Biochemist: The target is nitrous-oxide reductase from Betaproteobacteria, possibly just one domain, and the binder is a nanobody.

Target: MTTGATAAWTRRRWLKAALAAAAPAALGLGTYHAAAAPRQVVIKMTVKRFEFSKKVIVVKKGVPVVIEITSLDVPHGFAVPDFHARAEIVMPGKVAQVRFTPDKIGEFQYLCDIFCGEGHEKLEGRLIVRV

Starting nanobody: QWQLVESGGGLVQAGGSLRLSCTASGFNWFKHIDGWYRQTAGNEREWVAFITFSLRHIYADSVKGRFTISRDNAKNTVYLQMNSLKPEDTAVYYCAAERGSTYTESWGQGTPVTVSS

Backbone model:
Amino acid sequence: MTTGATAAWTRRRWLKAALAAAAPAALGLGTYHAAAAPRQVVIKMTVKRFEFSKKVIVVKKGVPVVIEITSLDVPHGFAVPDFHARAEIVMPGKVAQVRFTPDKIGEFQYLCDIFCGEGHEKLEGRLIVRV
Amino acid sequence: QWQLVESGGGLVQAGGSLRLSCTASGFNWFKHIDGWYRQTAGNEREWVAFITFSLRHIYADSVKGRFTISRDNAKNTVYLQMNSLKPEDTAVYYCAAERGSTYTESWGQGTPVTVSS
């Protein structure tokens, strides 16, 4: 099974920013509960020729991710190759869901994998997976 | 060597029918989404019909009800049955297929369709 990231990485030379995790303030007066990490993260976005509405997604290793995506114009694709996740198709007026749980830390890409026009190869975004 | 070959285009009068075929040589081709596009002079390719891995058939509004996409995995072939053809359907028709784990499209050379009024 192909698992490697094969995307060209030369265009990402400035993208080393650290993810800062925020701890929520304590609310209780009788008991204190640290805020738990979400059971899953839902990320909503749109796609059009030739950009995603979110160009960078930051997630935590081991936390399930649900991408909810719709098209604003023509059919598009959505794939996260390094985690073997993809939409069947992203249709205008319909919400596609893509689910994966990142199991490795790093910088990866998501992309449109259905031809959508003469800028199709520019239609990508960055997926950053941190602890 | 691996390739897609479109066939079945030609000249037909309005109201007529044609069946386009897209045959792949090589590996298991049709694993994610396969589709037909068309291109008129001076314009970019536009989508026409898709068939997905789960066998959903999806059509552009301009061809819905007139065109039917289908797939025969034993013959490594995707078809586009085009009925009730109109002069506006005149274009070069291309098929595209995605090879699953490669996440890249492959295209054929195209097959011209001319619909005379």

Where do they meet?

Structural biologist: Mostly on target loops, where hydrophobic Pro75, Ile89, Met91, Ile114 and Phe115 accompany charged Arg49, Arg86 and Glu88. Numbering runs sequentially along each chain, without an antibody scheme. All structures and binding effects here are computed and would need experimental confirmation.

Biochemist: How do the nanobody mutations Phe50Tyr, Gly100Asn and Tyr103Asn affect complex formation?

Structural biologist: It is predicted to be strongly disfavoured. In the start, CDR2's Phe50 rests against target Pro75, Ile89 and Ile114, and CDR3's Tyr103 against target Ala79, Pro81 and Arg86. More polar replacements may suit these surfaces poorly, though the mutant cannot be placed reliably.

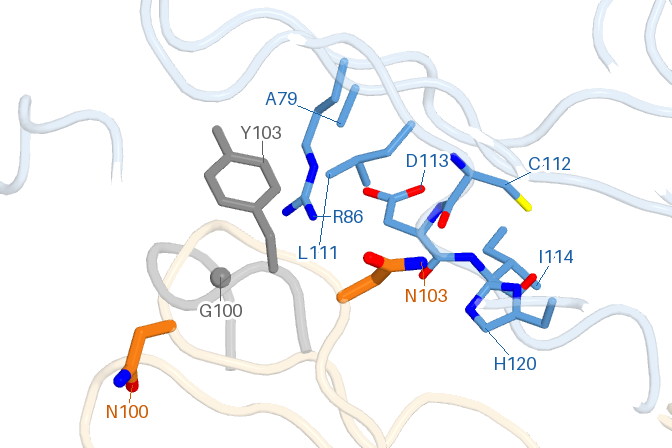
Tyr103Asn and Gly100Asn on the earlier pose, old side chains gray and new orange, with target residues including Ala79 and Arg86 blue. In every panel, a dashed line is a polar contact in that particular model; a bond that most other predictions lack is treated as absent in the text.

Biochemist: If the start acquires Ile33Met, Glu98Asp and Gly100Asp, which way does binding move?

Structural biologist: Sharply downward in the prediction, with no dependable pose. CDR1's Ile33 originally contacts target Ile89 and Ile114, while CDR3's Glu98 forms a salt bridge with target Arg86. Shorter aspartate might not reach.

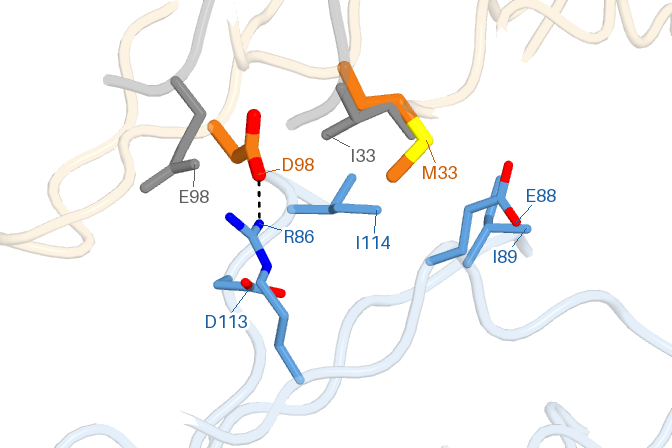
Glu98Asp and Ile33Met near target Arg86, Ile89 and Ile114.

Biochemist: What happens with His32Asn, Phe53Thr and Glu105Pro?

Structural biologist: Predicted binding stays about level, so the start remains the incumbent. CDR1 loses His32's hydrogen bonds to target Arg86 and the Ala87 backbone, but Pro105 settles against target Phe115, which glutamate only grazes. These effects may cancel.

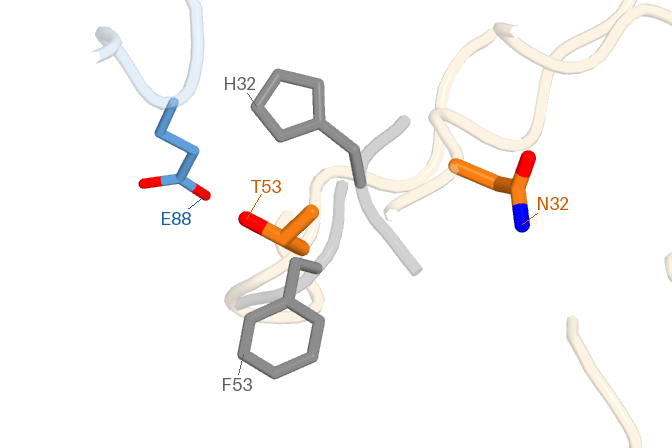
His32Asn and Phe53Thr near target Glu88.

Biochemist: Do Arg56Trp and Ile58Ala weaken or strengthen binding?

Structural biologist: They are predicted to weaken it greatly. The mutant's placement is uncertain, but tryptophan cannot reproduce Arg56's salt bridge to target Glu88, and alanine offers less surface than Ile58 to target Ile89 and Met91.

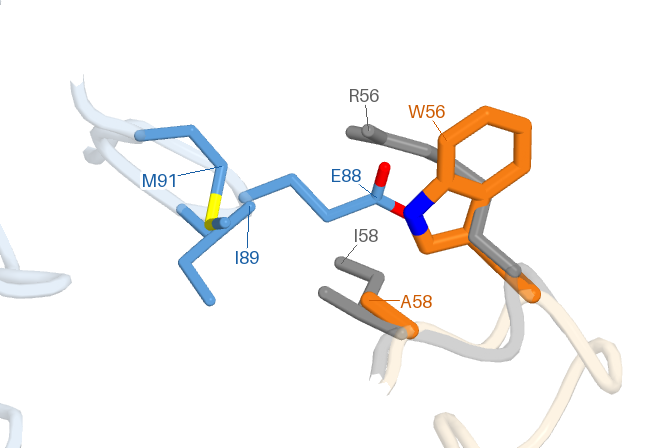
Arg56Trp and Ile58Ala on the earlier pose, near target Glu88, Ile89 and Met91.

Biochemist: What do you predict for Asp34Thr, Glu98Ser and Gly100Arg?

Structural biologist: Complex formation is expected to be roughly unaffected, so the incumbent stays. Ser98 trades the bridge with target Arg86 for a hydrogen bond to the target's Asp113 backbone. Arg100 bonds to the target's His84 backbone but lies against like-charged Arg86, perhaps offsetting that gain. Neither residue at binder position 34 makes steady contact.

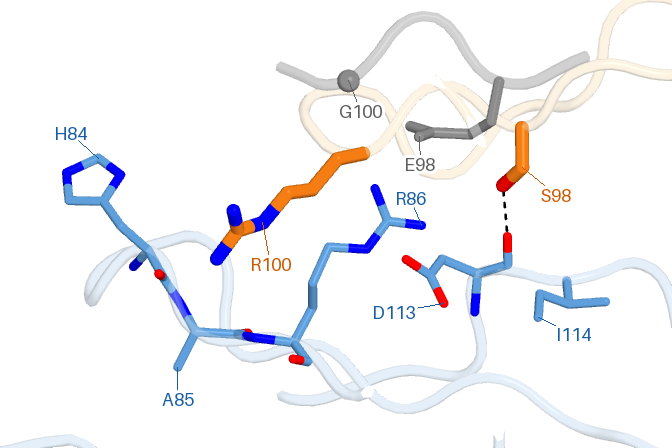
Gly100Arg and Glu98Ser near target His84, Arg86 and Asp113.

Biochemist: Where would Phe50Leu, Thr52Tyr and Glu105Leu take binding?

Structural biologist: Far downward, by prediction, leaving the pose unresolved. CDR2's small Thr52 hydrogen-bonds to target Glu88, where tyrosine may be too bulky. Leucine may also cover the hydrophobic patch less well than Phe50.

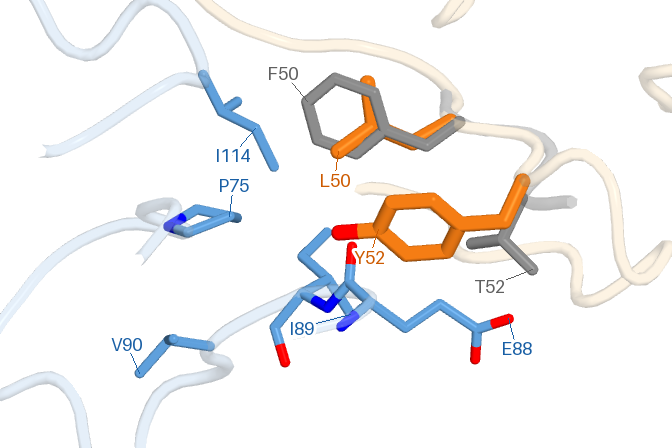
Thr52Tyr and Phe50Leu on the earlier pose, near target Pro75, Glu88 and Ile89.

Biochemist: What if the binder carries His32Glu, Thr52Asn and Ser101Thr?

Structural biologist: Predicted binding deteriorates badly, without a trustworthy structure. Binder Ser101 has no steady contact, so I suspect disruption of the hydrogen bonds from His32 and Thr52 to target Arg86, Ala87 and Glu88.

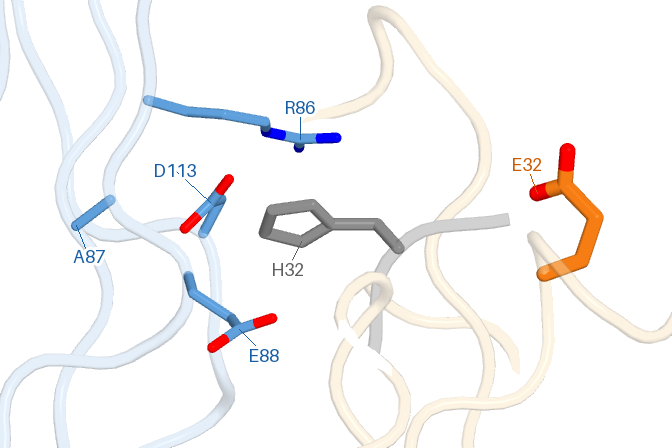
His32Glu on the earlier pose, near target Arg86, Ala87 and Glu88.

Biochemist: Is binding weaker or stronger with Thr52Ser, Phe53Leu and Gly100Leu?

Structural biologist: Much weaker, as modelled, and the pose is unclear. Serine keeps Thr52's hydroxyl, while Phe53 and Gly100 only brush target Glu88 and Arg86, respectively. The contacts don't explain so large a drop.

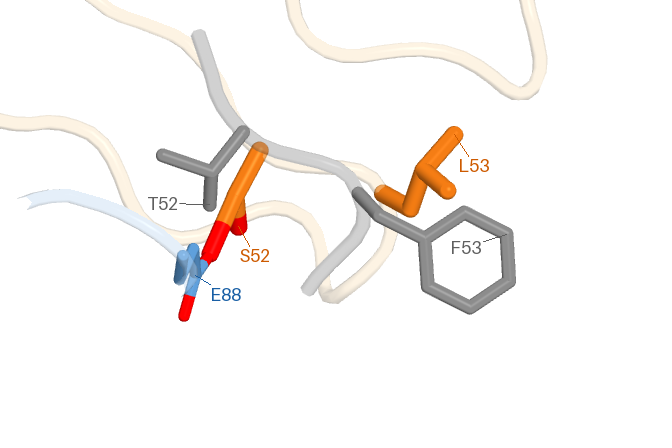
Thr52Ser and Phe53Leu near target Glu88.

Biochemist: How does complex formation respond to Phe50Trp, Thr52Tyr and Glu105Ile?

Structural biologist: It is predicted to be heavily disfavoured. Larger side chains at binder positions 50 and 52 could crowd target Glu88 and Ile89, although no reliable pose shows this.

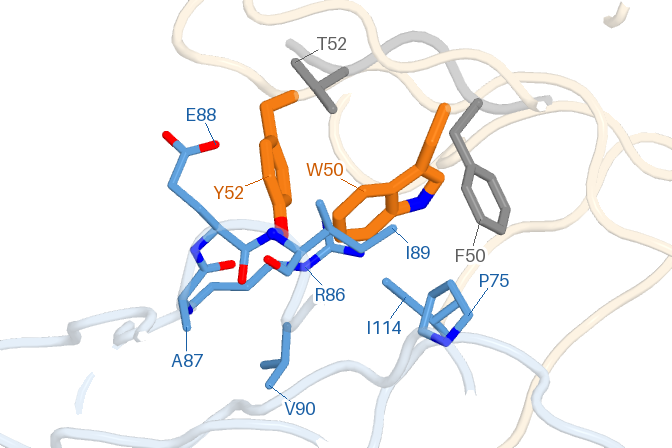
Phe50Trp and Thr52Tyr near target Pro75, Glu88 and Ile89.

Biochemist: Suppose the incumbent acquires His32Asn, Phe53Asn and Ser54Arg?

Structural biologist: Computed binding falls steeply, with no settled placement. His32Asn is tolerated in the earlier combination, which casts suspicion on CDR2. There, Ser54 hydrogen-bonds to target Glu88 through backbone and side chain, an arrangement arginine may upset.

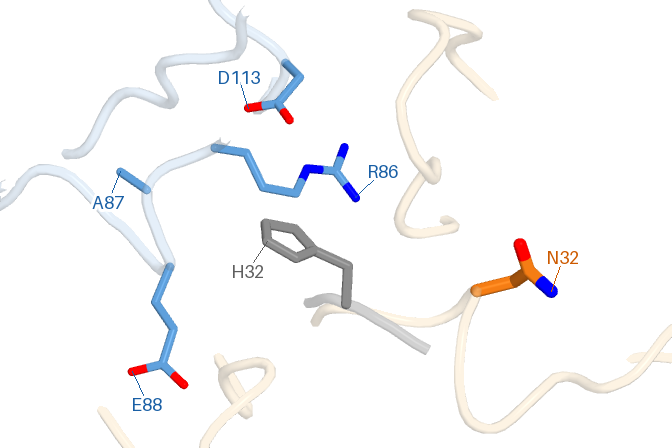
His32Asn on the earlier pose, near target Arg86, Ala87 and Glu88.

Biochemist: What happens with Ser54Gly, Gly100Asp and Glu105Thr?

Structural biologist: Predicted binding improves greatly, making this the incumbent. Thr105 lies against target Phe115, whose ring plausibly suits threonine better than charged glutamate. Gly54 keeps the backbone bond to target Glu88, and Asp100 has no steady partner. The pose shifts, bringing binder Thr52 against target Ile89 and binder Phe53 against target Arg86, while Ile33 loses its packing. No single mutation can take the credit.

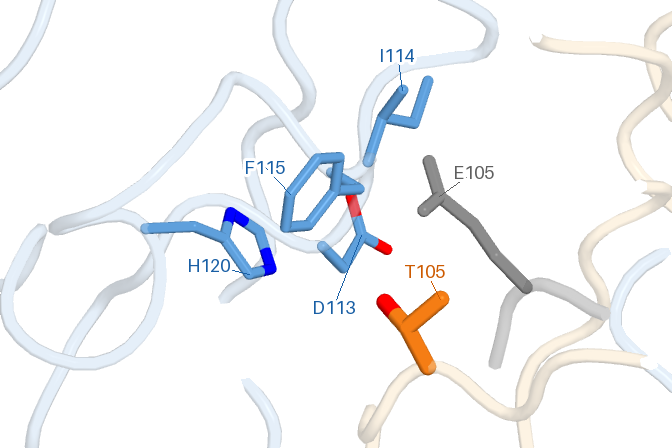
Glu105Thr near target Ile114 and Phe115.

Biochemist: Do Phe53Ser, Gly54Ser and Ile58Tyr weaken or strengthen that incumbent's binding?

Structural biologist: They strengthen it in the prediction, and all carry forward. Tyr58 keeps isoleucine's contacts with target Ile89 and Met91, perhaps with a broader face. Ser54 offers target Glu88 a hydroxyl again, while Ser53 gives up phenylalanine's packing. The pose shifts, and binder His32 gains contacts with target Arg86 and Glu88.

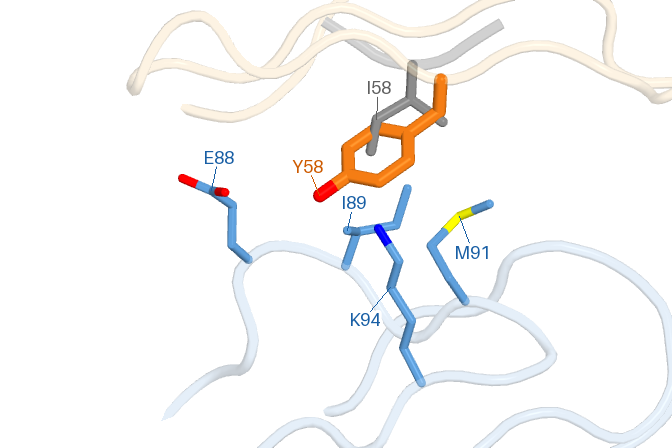
Ile58Tyr near target Ile89, Met91 and Lys94.

Biochemist: What is the forecast for Ser54Arg, Arg56Ser and Tyr58Asp?

Structural biologist: Complex formation is predicted to be much less favourable. Arg54 takes over Arg56's salt bridge to target Glu88, but Asp58 loses target Ile89 and puts a charge against Met91, which is probably costly. Binder His32 also loses its added contacts.

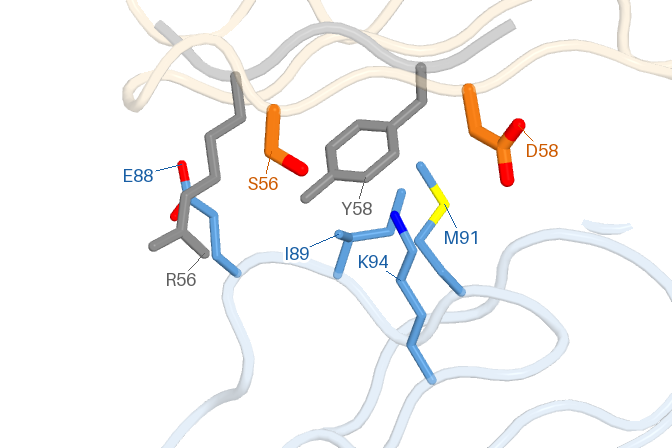
Tyr58Asp and Arg56Ser near target Glu88, Ile89 and Met91.

Biochemist: Which way would Phe50Pro, Ser53Lys and Tyr58Glu move binding?

Structural biologist: A long way down, as computed. In a shifted pose, Pro50 misses target Ile114, which phenylalanine reaches, and Lys53 brings positive charge near target Arg86. Glu58 gains a salt bridge with target Lys94, apparently too little compensation.

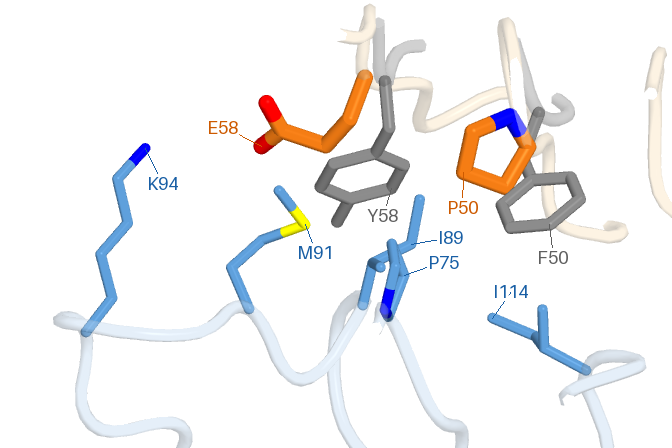
Tyr58Glu and Phe50Pro near target Pro75, Lys94 and Ile114.

Biochemist: What becomes of binding with Ser53Arg, Asp100Tyr and Tyr103Ser?

Structural biologist: It is expected to stay about level, so the incumbent holds. In that design Asp100 forms a salt bridge with target Arg86, which Tyr100 replaces with packing. Ser103 leaves tyrosine's patch for target His120 and Glu121, while binder Ser101 picks up target Pro81 and Asp113, possibly compensating. Arg53 hardly engages the target.

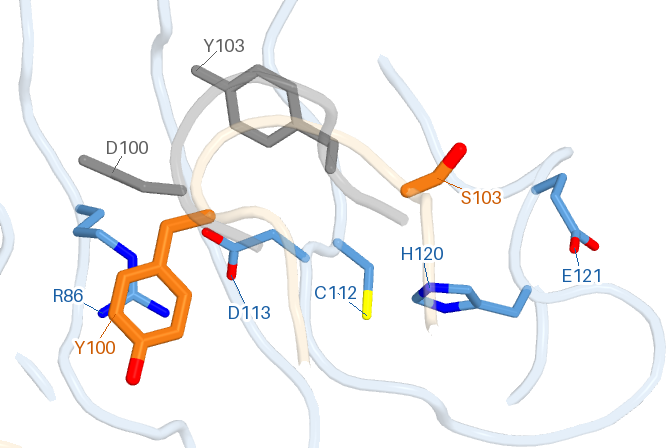
Tyr103Ser and Asp100Tyr near target Arg86, His120 and Glu121.

Biochemist: Do Ile33Ala and Ser53Phe weaken or strengthen binding?

Structural biologist: They are predicted to strengthen it, and both are kept. Ala33 only skims target Ile89 and Ile114, where isoleucine packs, and Phe53, like serine, merely grazes target Glu88. The benefit may be indirect: binder His32 and Ser54 gain hydrogen bonds to target Arg86 and Glu88, respectively, and Tyr58 reaches target Lys94, although Asp100 loses its bridge.

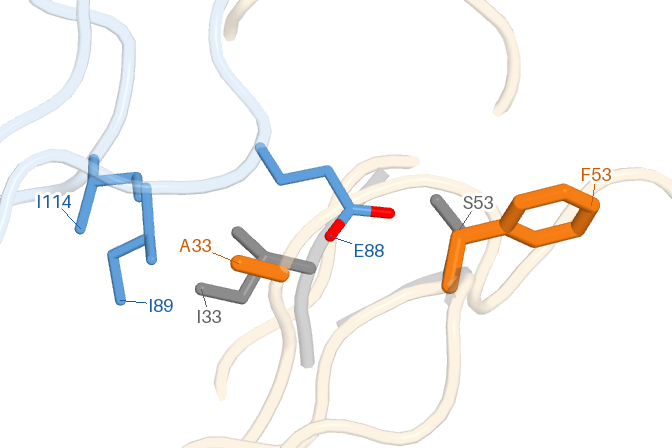
Ile33Ala and Ser53Phe near target Glu88, Ile89 and Ile114.

Biochemist: How do Ser54Asn and Tyr103Ser affect complex formation?

Structural biologist: It is predicted to be disfavoured, so neither is kept. Asn54 still hydrogen-bonds to target Glu88 but lacks the backbone bond. Ser103 abandons target Ala79, Pro81, Arg86 and Asp113 for His120 and Glu121. The pose shifts and binder Glu98 loses its salt bridge. Losing the ring may matter more without Tyr100 alongside.

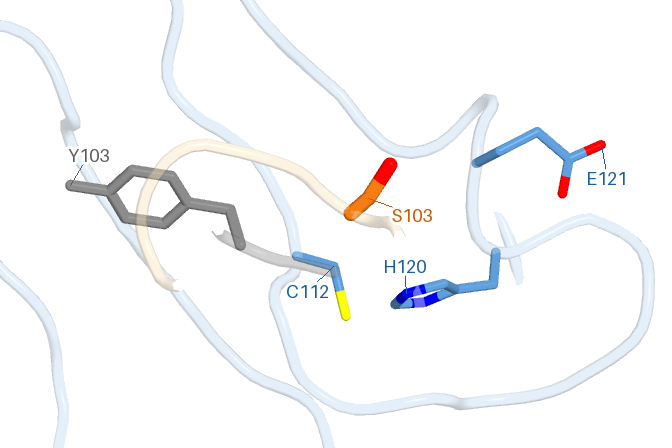
Tyr103Ser near target His120 and Glu121.

Biochemist: Which design ranks highest overall?

Structural biologist: The one differing from the start by Ile33Ala, Ile58Tyr, Gly100Asp and Glu105Thr. Its predicted binding is far better, and its interface is confidently modelled.

Its sequence is: QWQLVESGGGLVQAGGSLRLSCTASGFNWFKHADGWYRQTAGNEREWVAFITFSLRHYYADSVKGRFTISRDNAKNTVYLQMNSLKPEDTAVYYCAAERDSTYTTSWGQGTPVTVSS

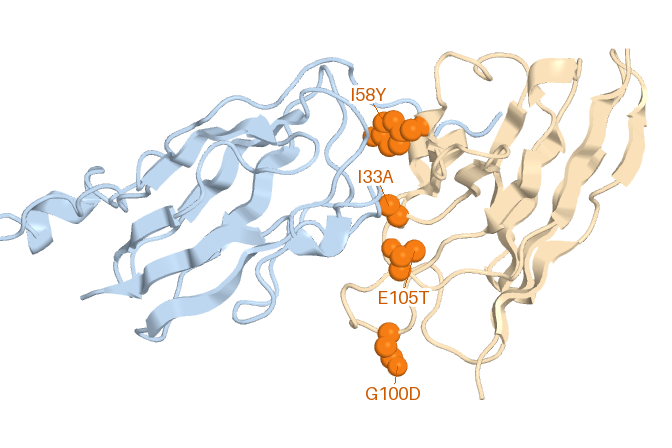
The final complex, target pale blue and binder pale orange, with side chains differing from the start as orange spheres.

Biochemist: So what does this target want from a binder?

Structural biologist: The predictions favour aromatic cover for its hydrophobic surfaces: Trp47 and Phe50 around target Pro75, Tyr58 over target Ile89 and Met91, and Tyr103 by target Pro81. Framework Tyr37 and Trp107 meet target Phe115, joined by small, uncharged Thr105.

They also favour polar partners for its charges: His32 and Glu98 for target Arg86, compact Thr52 and Ser54 for target Glu88, and Glu44 for target Arg49.

They argue against replacing binder Phe50, Thr52 or Arg56, or putting alanine or an acid at position 58. Because the mutations all come in combinations, each of these preferences remains an inference.